The starting design was an 85-residue minibinder against the Stage 0 sporulation protein A homolog from Clostridia bacterium. It rested its third strand along a target loop and its second helix against a target helix.

Target sequence: MEKARVLIVDDQEGVRQLLQETCLLLGYEAMTAKSGLEALDLVQKHNFQIALVDMKMPGLNGLSTTERLLATGKHLNIIVMSGFCDGESEISELSSHLEIAAVMKKPFDLEELKVVLEKNISK

Starting design: MKKKKEKEKVIASFYDKNGIPVIEVAASNNKLVVLLSDGLNAEDLKKARKEIKKELKKEGIKDRLIDFLDKILDRILGFLIRKEQ

Folding the sequences together gives this model.
């Protein structure tokens, strides 16, 4: 069975490295994007099963990135990563307007990450 | 939705030379939360790995979770070593 591929979208290198190495260790393929625009470019060139998208990014933020990724019509399960500064109302509004697969808090629980990826990779 | 919230306890914090945190590890019985930032270097990570493992064992965190984290940190260490050459 071919490895599932995860796209990691976050402007912080430390976060991208942690998530990429975690995904690789769990047996997935992973690619990183430091911005929403880079993520959109990668989705045009590669197929992904999951995208982990940070809410707060300079330039194209996580909400706008998620909207555009969904607008591509590709089968992509989007998991939004929320920092401790993000309000629950922002996440709730995003969920009510957009079909996202899950929300994960940063700094994230590594076991929760493993479970969320497993739950969403086969869909 | 959170059911019961068991508060993670910060187990280890490491800082760069400017006082900026580069690794923080918080844990509870079934959770392991990691913050990793851009200021981390290979030498500091080597030292931090040993201390993190020691502190997590001291707190009674499951060996499986400790090993999982240590494997991730080992892979990041490899990346940092290559980047710094």
């Amino acid at each position: 069975m071919e490895k599932a591929r995860v796209l990691i979208v976050d402007d912080q290198e430390g976060v991208r490295q942690l998530l990429q190495e975690t995904c690789l260790l769990l047996g997935y393929e992973a690619m990183t994007a430091k911005s929403g625009l880079e993520a959109l470019d990668l989705v045009q060139k590669h197929n992904f099963q999951i995208a982990l998208v940070d809410m707060k990014m300079p330039g194209l933020n996580g909400l706008s990135t998620t909207e555009r990724l969904l607008a591509t019509g590709k089968h992509l399960n989007i998991i939004v990563m929320s920092g401790f500064c993000d309000g629950e109302s922002e996440i709730s509004e995003l969920s009510s307007h957009l079909e996202i697969a899950a929300v994960m808090k940063k700094p994230f629980d590594l076991e929760e990450l493993k479970v969320v990826l497993e739950k969403n990779i086969s869909k | 939705m959170k059911k019961k919230k068991e508060k993670e306890k910060v187990i280890a914090s490491f800082y760069d030379k400017n006082g900026i945190p580069v690794i923080e590890v918080a844990a509870s019985n079934n959770k392991l939360v990691v913050l990793l930032s851009d200021g981390l270097n290979a030498e500091d990570l080597k030292k931090a790995r040993k201390e993190i493992k020691k502190e997590l064992k001291k707190e009674g965190i499951k060996d499986r979770l400790i090993d999982f984290l240590d494997k991730i940190l080992d892979r990041i260490l490899g990346f940092l070593i290559r980047k710094e050459q």

Binder residues K31 to L36 formed the strand's contact surface, mostly facing the target's P107 to L110. On the helix, F68, I72 and I76 covered a patch including the target's L18, T22, L25 and L26, while R75 and K83 made salt bridges to the target's E21 and E13.

All structures and outcomes here were predicted by computer, and none was checked experimentally. Each variant was compared with the reference, the best design up to that point.

## Variant 1: K31R, G39N, F79R

With K31R, G39N and F79R, predicted binding dropped. In the binder, K31 had touched the target's D109, F79 had rested on the target's Q17, and loop residue G39 had no stable contact. The variant could not be placed confidently, so no single substitution could be blamed.

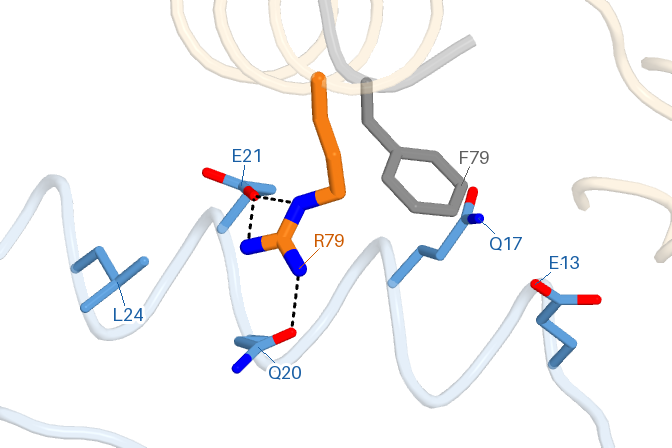
F79R near the target's E13, Q17, Q20, E21 and L24, with the old side chain gray, the new one orange and target residues blue. Each close-up shows one of several predicted models, with close polar atoms joined by dashes; the text follows the consensus of the predictions, so the two can differ.

## Variant 2: A26S

The modelled effect of A26S was favorable. This position on the binder's second strand made no lasting target contact as either alanine or serine. Elsewhere, binder F79 gained packing on the target's E13, while binder R64 approached the like-charged target K114. These mixed shifts did not clearly explain the gain. A26S entered the reference.

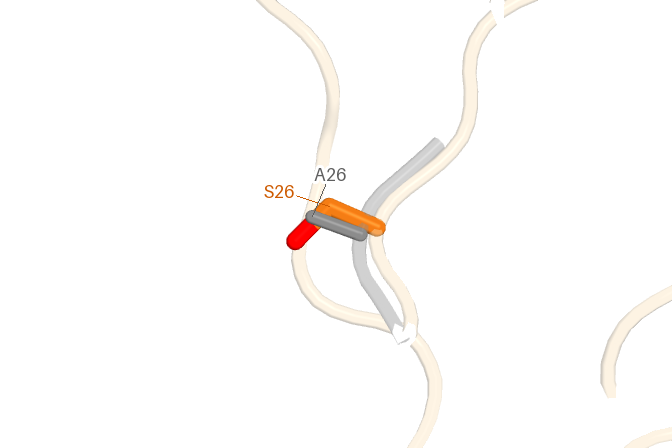
A26S, with no target residue close enough to draw.

## Variant 3: L32F, F68M, K71S

The predicted affinity of the L32F, F68M and K71S variant came out far behind. Binder L32 had shared a backbone hydrogen bond with the target's L110, F68 had covered target L25, L26 and L110, and K71 had leaned on target L25. No reliable pose emerged. Reshaping several residues around these leucines may have spoiled the hydrophobic fit.

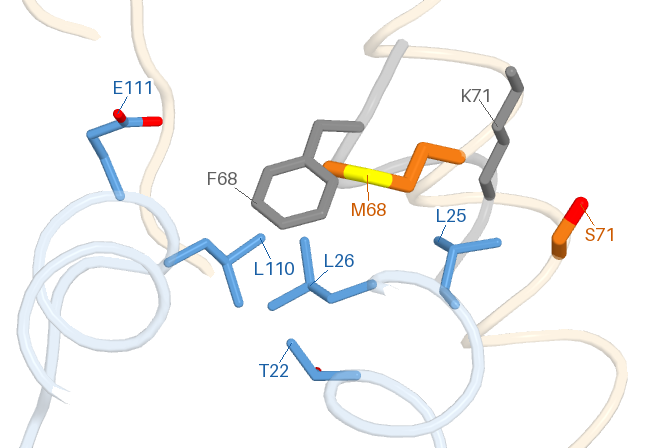
F68M and K71S beside the target's T22, L25, L26, L110 and E111.

## Variant 4: K83R

K83R was a downgrade to computed binding. Arginine kept the lysine's salt bridge to the target's E13, but binder F79, one helical turn away, lost its packing on that glutamate. Preserving the charge did not preserve the surroundings, which may account for the decline.

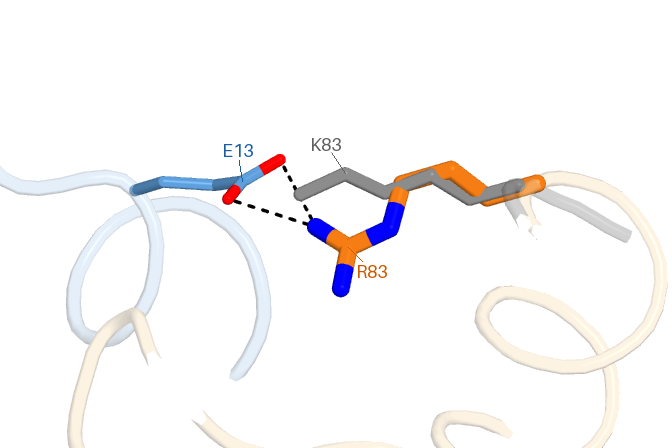
K83R beside the target's E13.

## Variant 5: V10I

Carrying V10I, the binder was predicted to bind about as before. Neither side chain at this first-strand position held a target contact, although binder D38 gained packing on the target's E13. The extra carbon seemed tolerated, and the reference stayed unchanged.

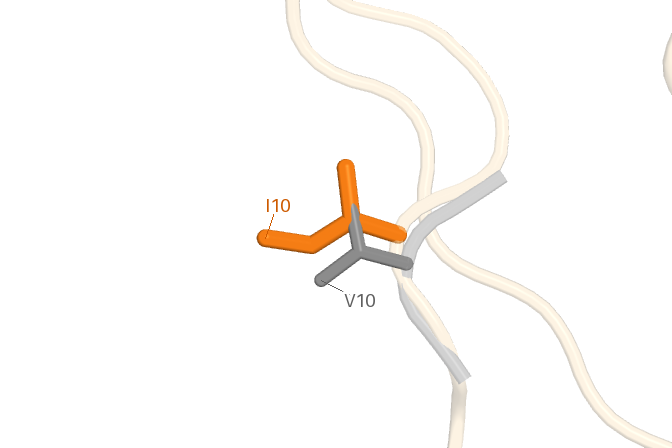
V10I, with no target residue within drawing range.

## Variant 6: N30G

With N30G, modelled binding fell sharply. Binder N30, in the loop before the third strand, had only grazed the target's E111. Glycine made no stable contact, and binder V34 lost its packing on the target's L18. Glycine frees the backbone, so a looser loop may have unsettled the strand.

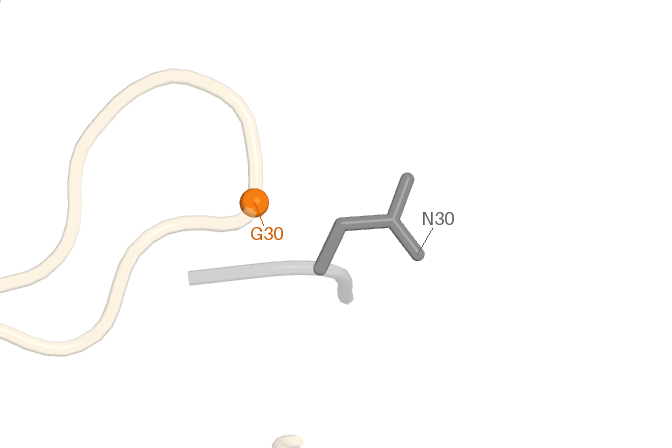
N30G, with no target residue near enough to show.

## Variant 7: G39N

The predicted effect of G39N was strongly detrimental. Binder G39 had no lasting target contact, yet asparagine left the complex without a dependable pose. The loop after the third strand may need glycine's small size or unusual backbone angles. This substitution could also have contributed to the decline in variant 1.

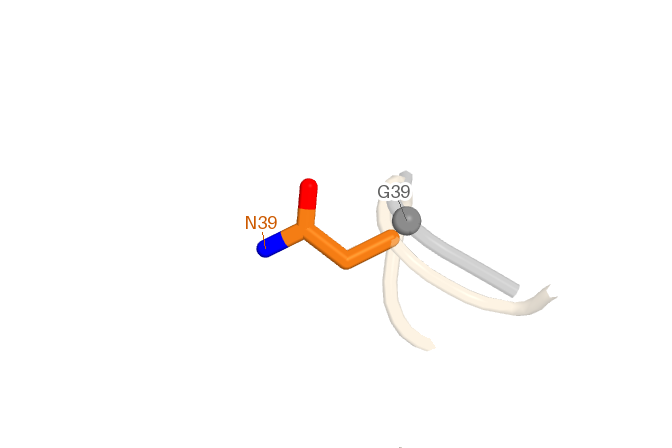
G39N, with no target residue close enough to draw.

## Variant 8: I72V

The computed affinity of the I72V variant came out behind. Binder I72 had reached both T22 and L110 on the target, whereas valine, one carbon shorter, reached only T22. Binder F79 also lost contact with the target's E13. The smaller side chain probably underfilled this part of the interface.

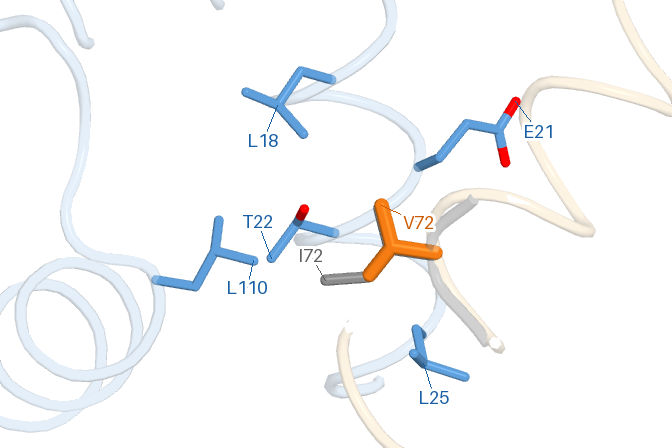
I72V among the target's L18, E21, T22, L25 and L110.

## Variant 9: L32M, V34M, F68V

Together, L32M, V34M and F68V were a large downgrade to predicted binding. Binder L32 and V34 had made backbone hydrogen bonds to the target's L110 and F108, respectively. V34 had also touched target L18 and L110, and F68 had covered three target leucines. The new pose was uncertain. All three replacements were hydrophobic, suggesting that shape mattered too.

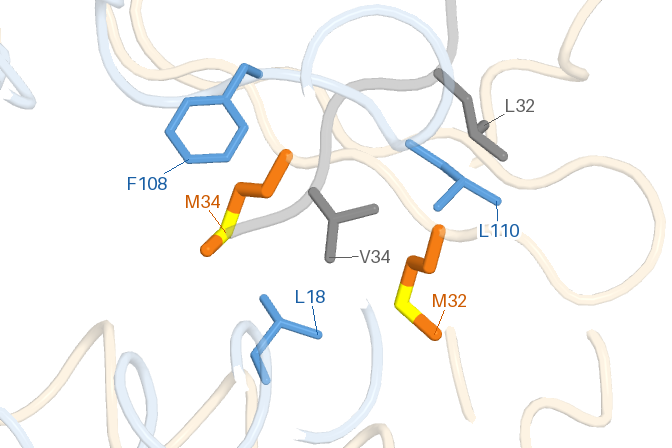
V34M and L32M near the target's L18, F108 and L110.

## Variant 10: R64V, F68Y, R75H

Carrying R64V, F68Y and R75H, the binder was expected to bind much less readily. Binder R64 and R75 had formed salt bridges with the target's E111 and E21, which valine and a mostly uncharged histidine would struggle to replace. Tyrosine added a hydroxyl where F68 had faced target leucines. With no trustworthy pose, these possible costs could not be separated.

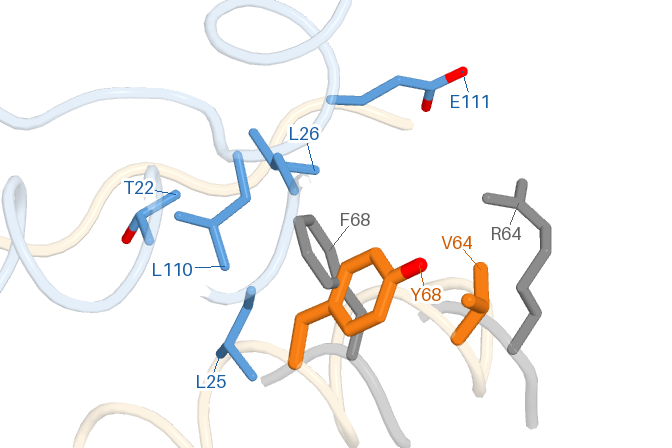
F68Y and R64V near the target's T22, L25, L26, L110 and E111.

## Variant 11: V33Y, I72V, F79R

With V33Y, I72V and F79R, predicted binding dropped. Binder Y33 kept the valine's contacts with target P107, F108 and D109, but neighboring V34 lost its backbone bond to F108. V72 again fell short of target L110. R79 traded packing on target E13 and Q17 for a hydrogen bond to Q20 and a salt bridge to E21. Those polar gains apparently did not offset the losses.

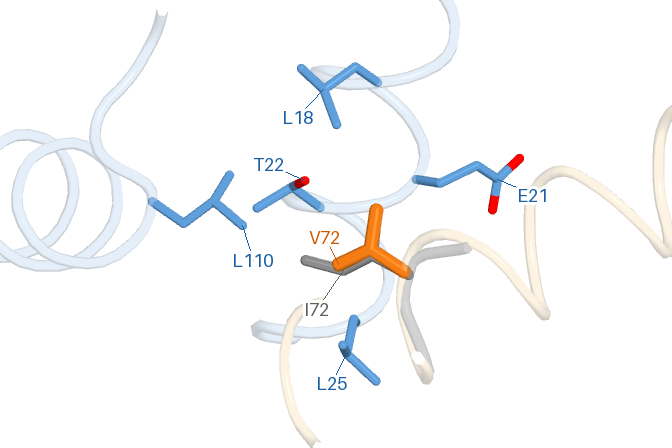
I72V beside the target's L18, E21, T22, L25 and L110.

## Variant 12: L32M, I72M, R75K

The modelled effect of L32M, I72M and R75K was severely detrimental. Binder L32 and I72 had both engaged the target's L110, while R75 had lain against target L25 and paired with E21. The variant had no reliable placement. Although each substitution was conservative, more flexible side chains may have fitted less snugly.

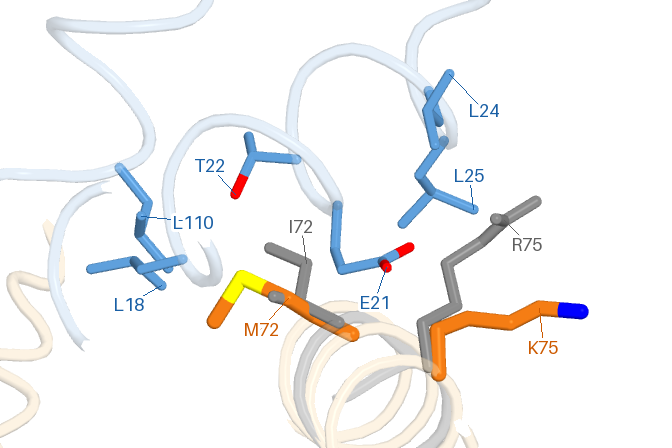
I72M and R75K, laid onto the earlier design's pose, near the target's L18, E21, T22, L24, L25 and L110.

## Variant 13: K31R, V33Y, K83R

The predicted affinity of the K31R, V33Y and K83R variant came out ahead. Binder R31 added a salt bridge to the lysine's existing contact with the target's D109. Y33 touched target P107 and D109 but no longer F108, and R83 kept the bridge to target E13. The new charge pair was a plausible contributor, especially as K83R alone had been unfavorable, but it was never isolated. All three entered the reference.

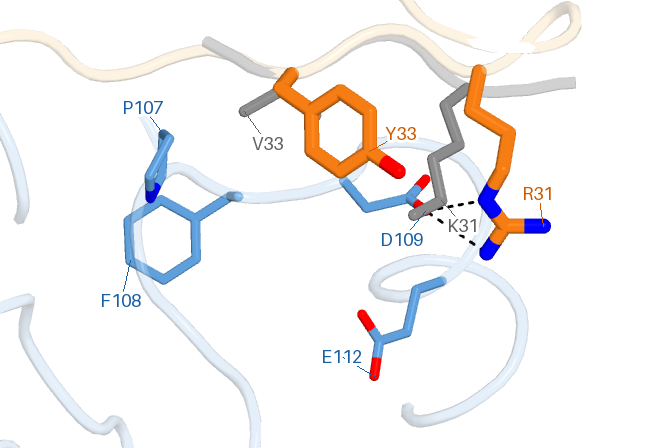
V33Y and K31R beside the target's P107, F108, D109 and E112.

## Variant 14: F14Y

F14Y was an upgrade to computed binding. Neither ring at this position on the binder's first strand held a target contact. Binder F68 lost its packing on target L110, and binder K71 lost its packing on target L25, so the contacts did not explain the gain. F14Y was carried forward.

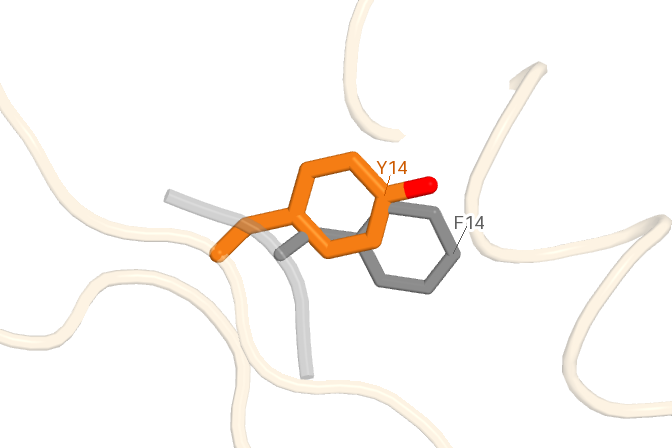
F14Y, with no target residue within drawing range.

## Variant 15: S37F

Carrying S37F, the binder was predicted to bind far less readily. Binder S37 had made a backbone hydrogen bond with the target's G14, which phenylalanine only brushed. Binder L36 lost its backbone bond to target V15, and L35 lost contact with target K106. Binder D38 gained a hydrogen bond to G14 but sat near the like-charged target E13. The bulky ring probably displaced this closely fitted loop.

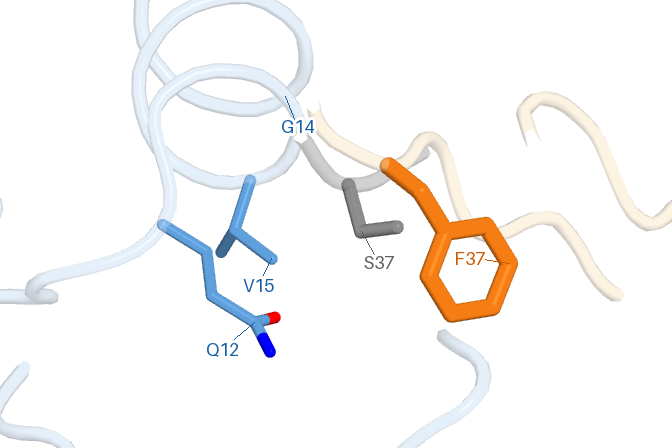
S37F near the target's Q12, G14 and V15.

## Variant 16: K7G, I72V, F79R

With K7G, I72V and F79R, modelled binding fell steeply. Binder loop position 7 had no stable target contact before or after. V72 kept target T22 but lost L25, and R79 again exchanged target Q17 for Q20 and E21. Despite a few gains elsewhere, binder L35 lost target K106 and P107, and L36 lost its backbone bond to target V15. The shorter valine may have contributed, though it could not be assigned the whole loss.

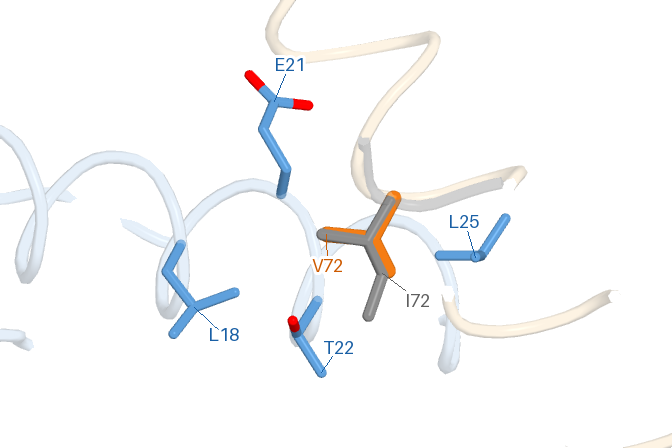
I72V near the target's L18, E21, T22 and L25.

## The final design

Variant 14 was the best overall, combining F14Y, A26S, K31R, V33Y and K83R. Its predicted binding was far better than the starting design's, and its modelled interface was confident.

Final sequence: MKKKKEKEKVIASYYDKNGIPVIEVSASNNRLYVLLSDGLNAEDLKKARKEIKKELKKEGIKDRLIDFLDKILDRILGFLIRREQ

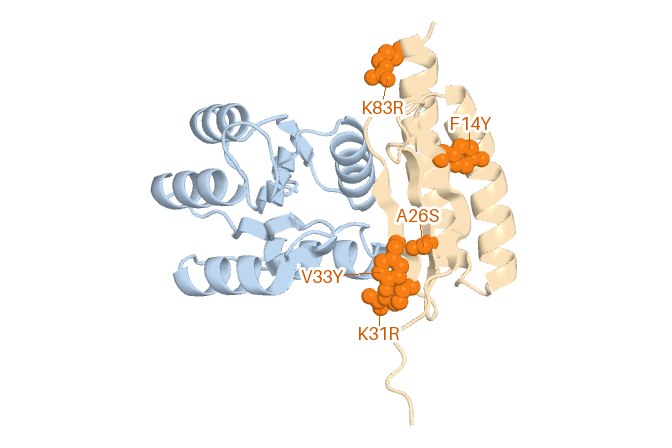
The final complex, with the target pale blue, the binder pale orange and side chains that differ from the start as orange spheres.

## What the target wants

The predictions favored a binder whose backbone at L32, V34, L36 and S37 hydrogen-bonded to the target's L110, F108, V15 and G14, respectively. They also favored well-fitted hydrophobic side chains: binder L32, V34, L36 and L69 around target L18 and L110, and binder F68 and I72 over target T22 and L25. Around that core, binder arginines 31, 75 and 83 met target D109, E21 and E13, while Y33 rested on target D109 and F79 on target Q17. Binder Y14 and S26 improved predicted binding without steady target contacts.

The predictions disfavored shortening binder I72, adding bulk at S37, making N30 a glycine and replacing G39 with asparagine. Every variant that altered binder L32, F68, R75 or F79 also fared worse, although those substitutions were tested only in combination.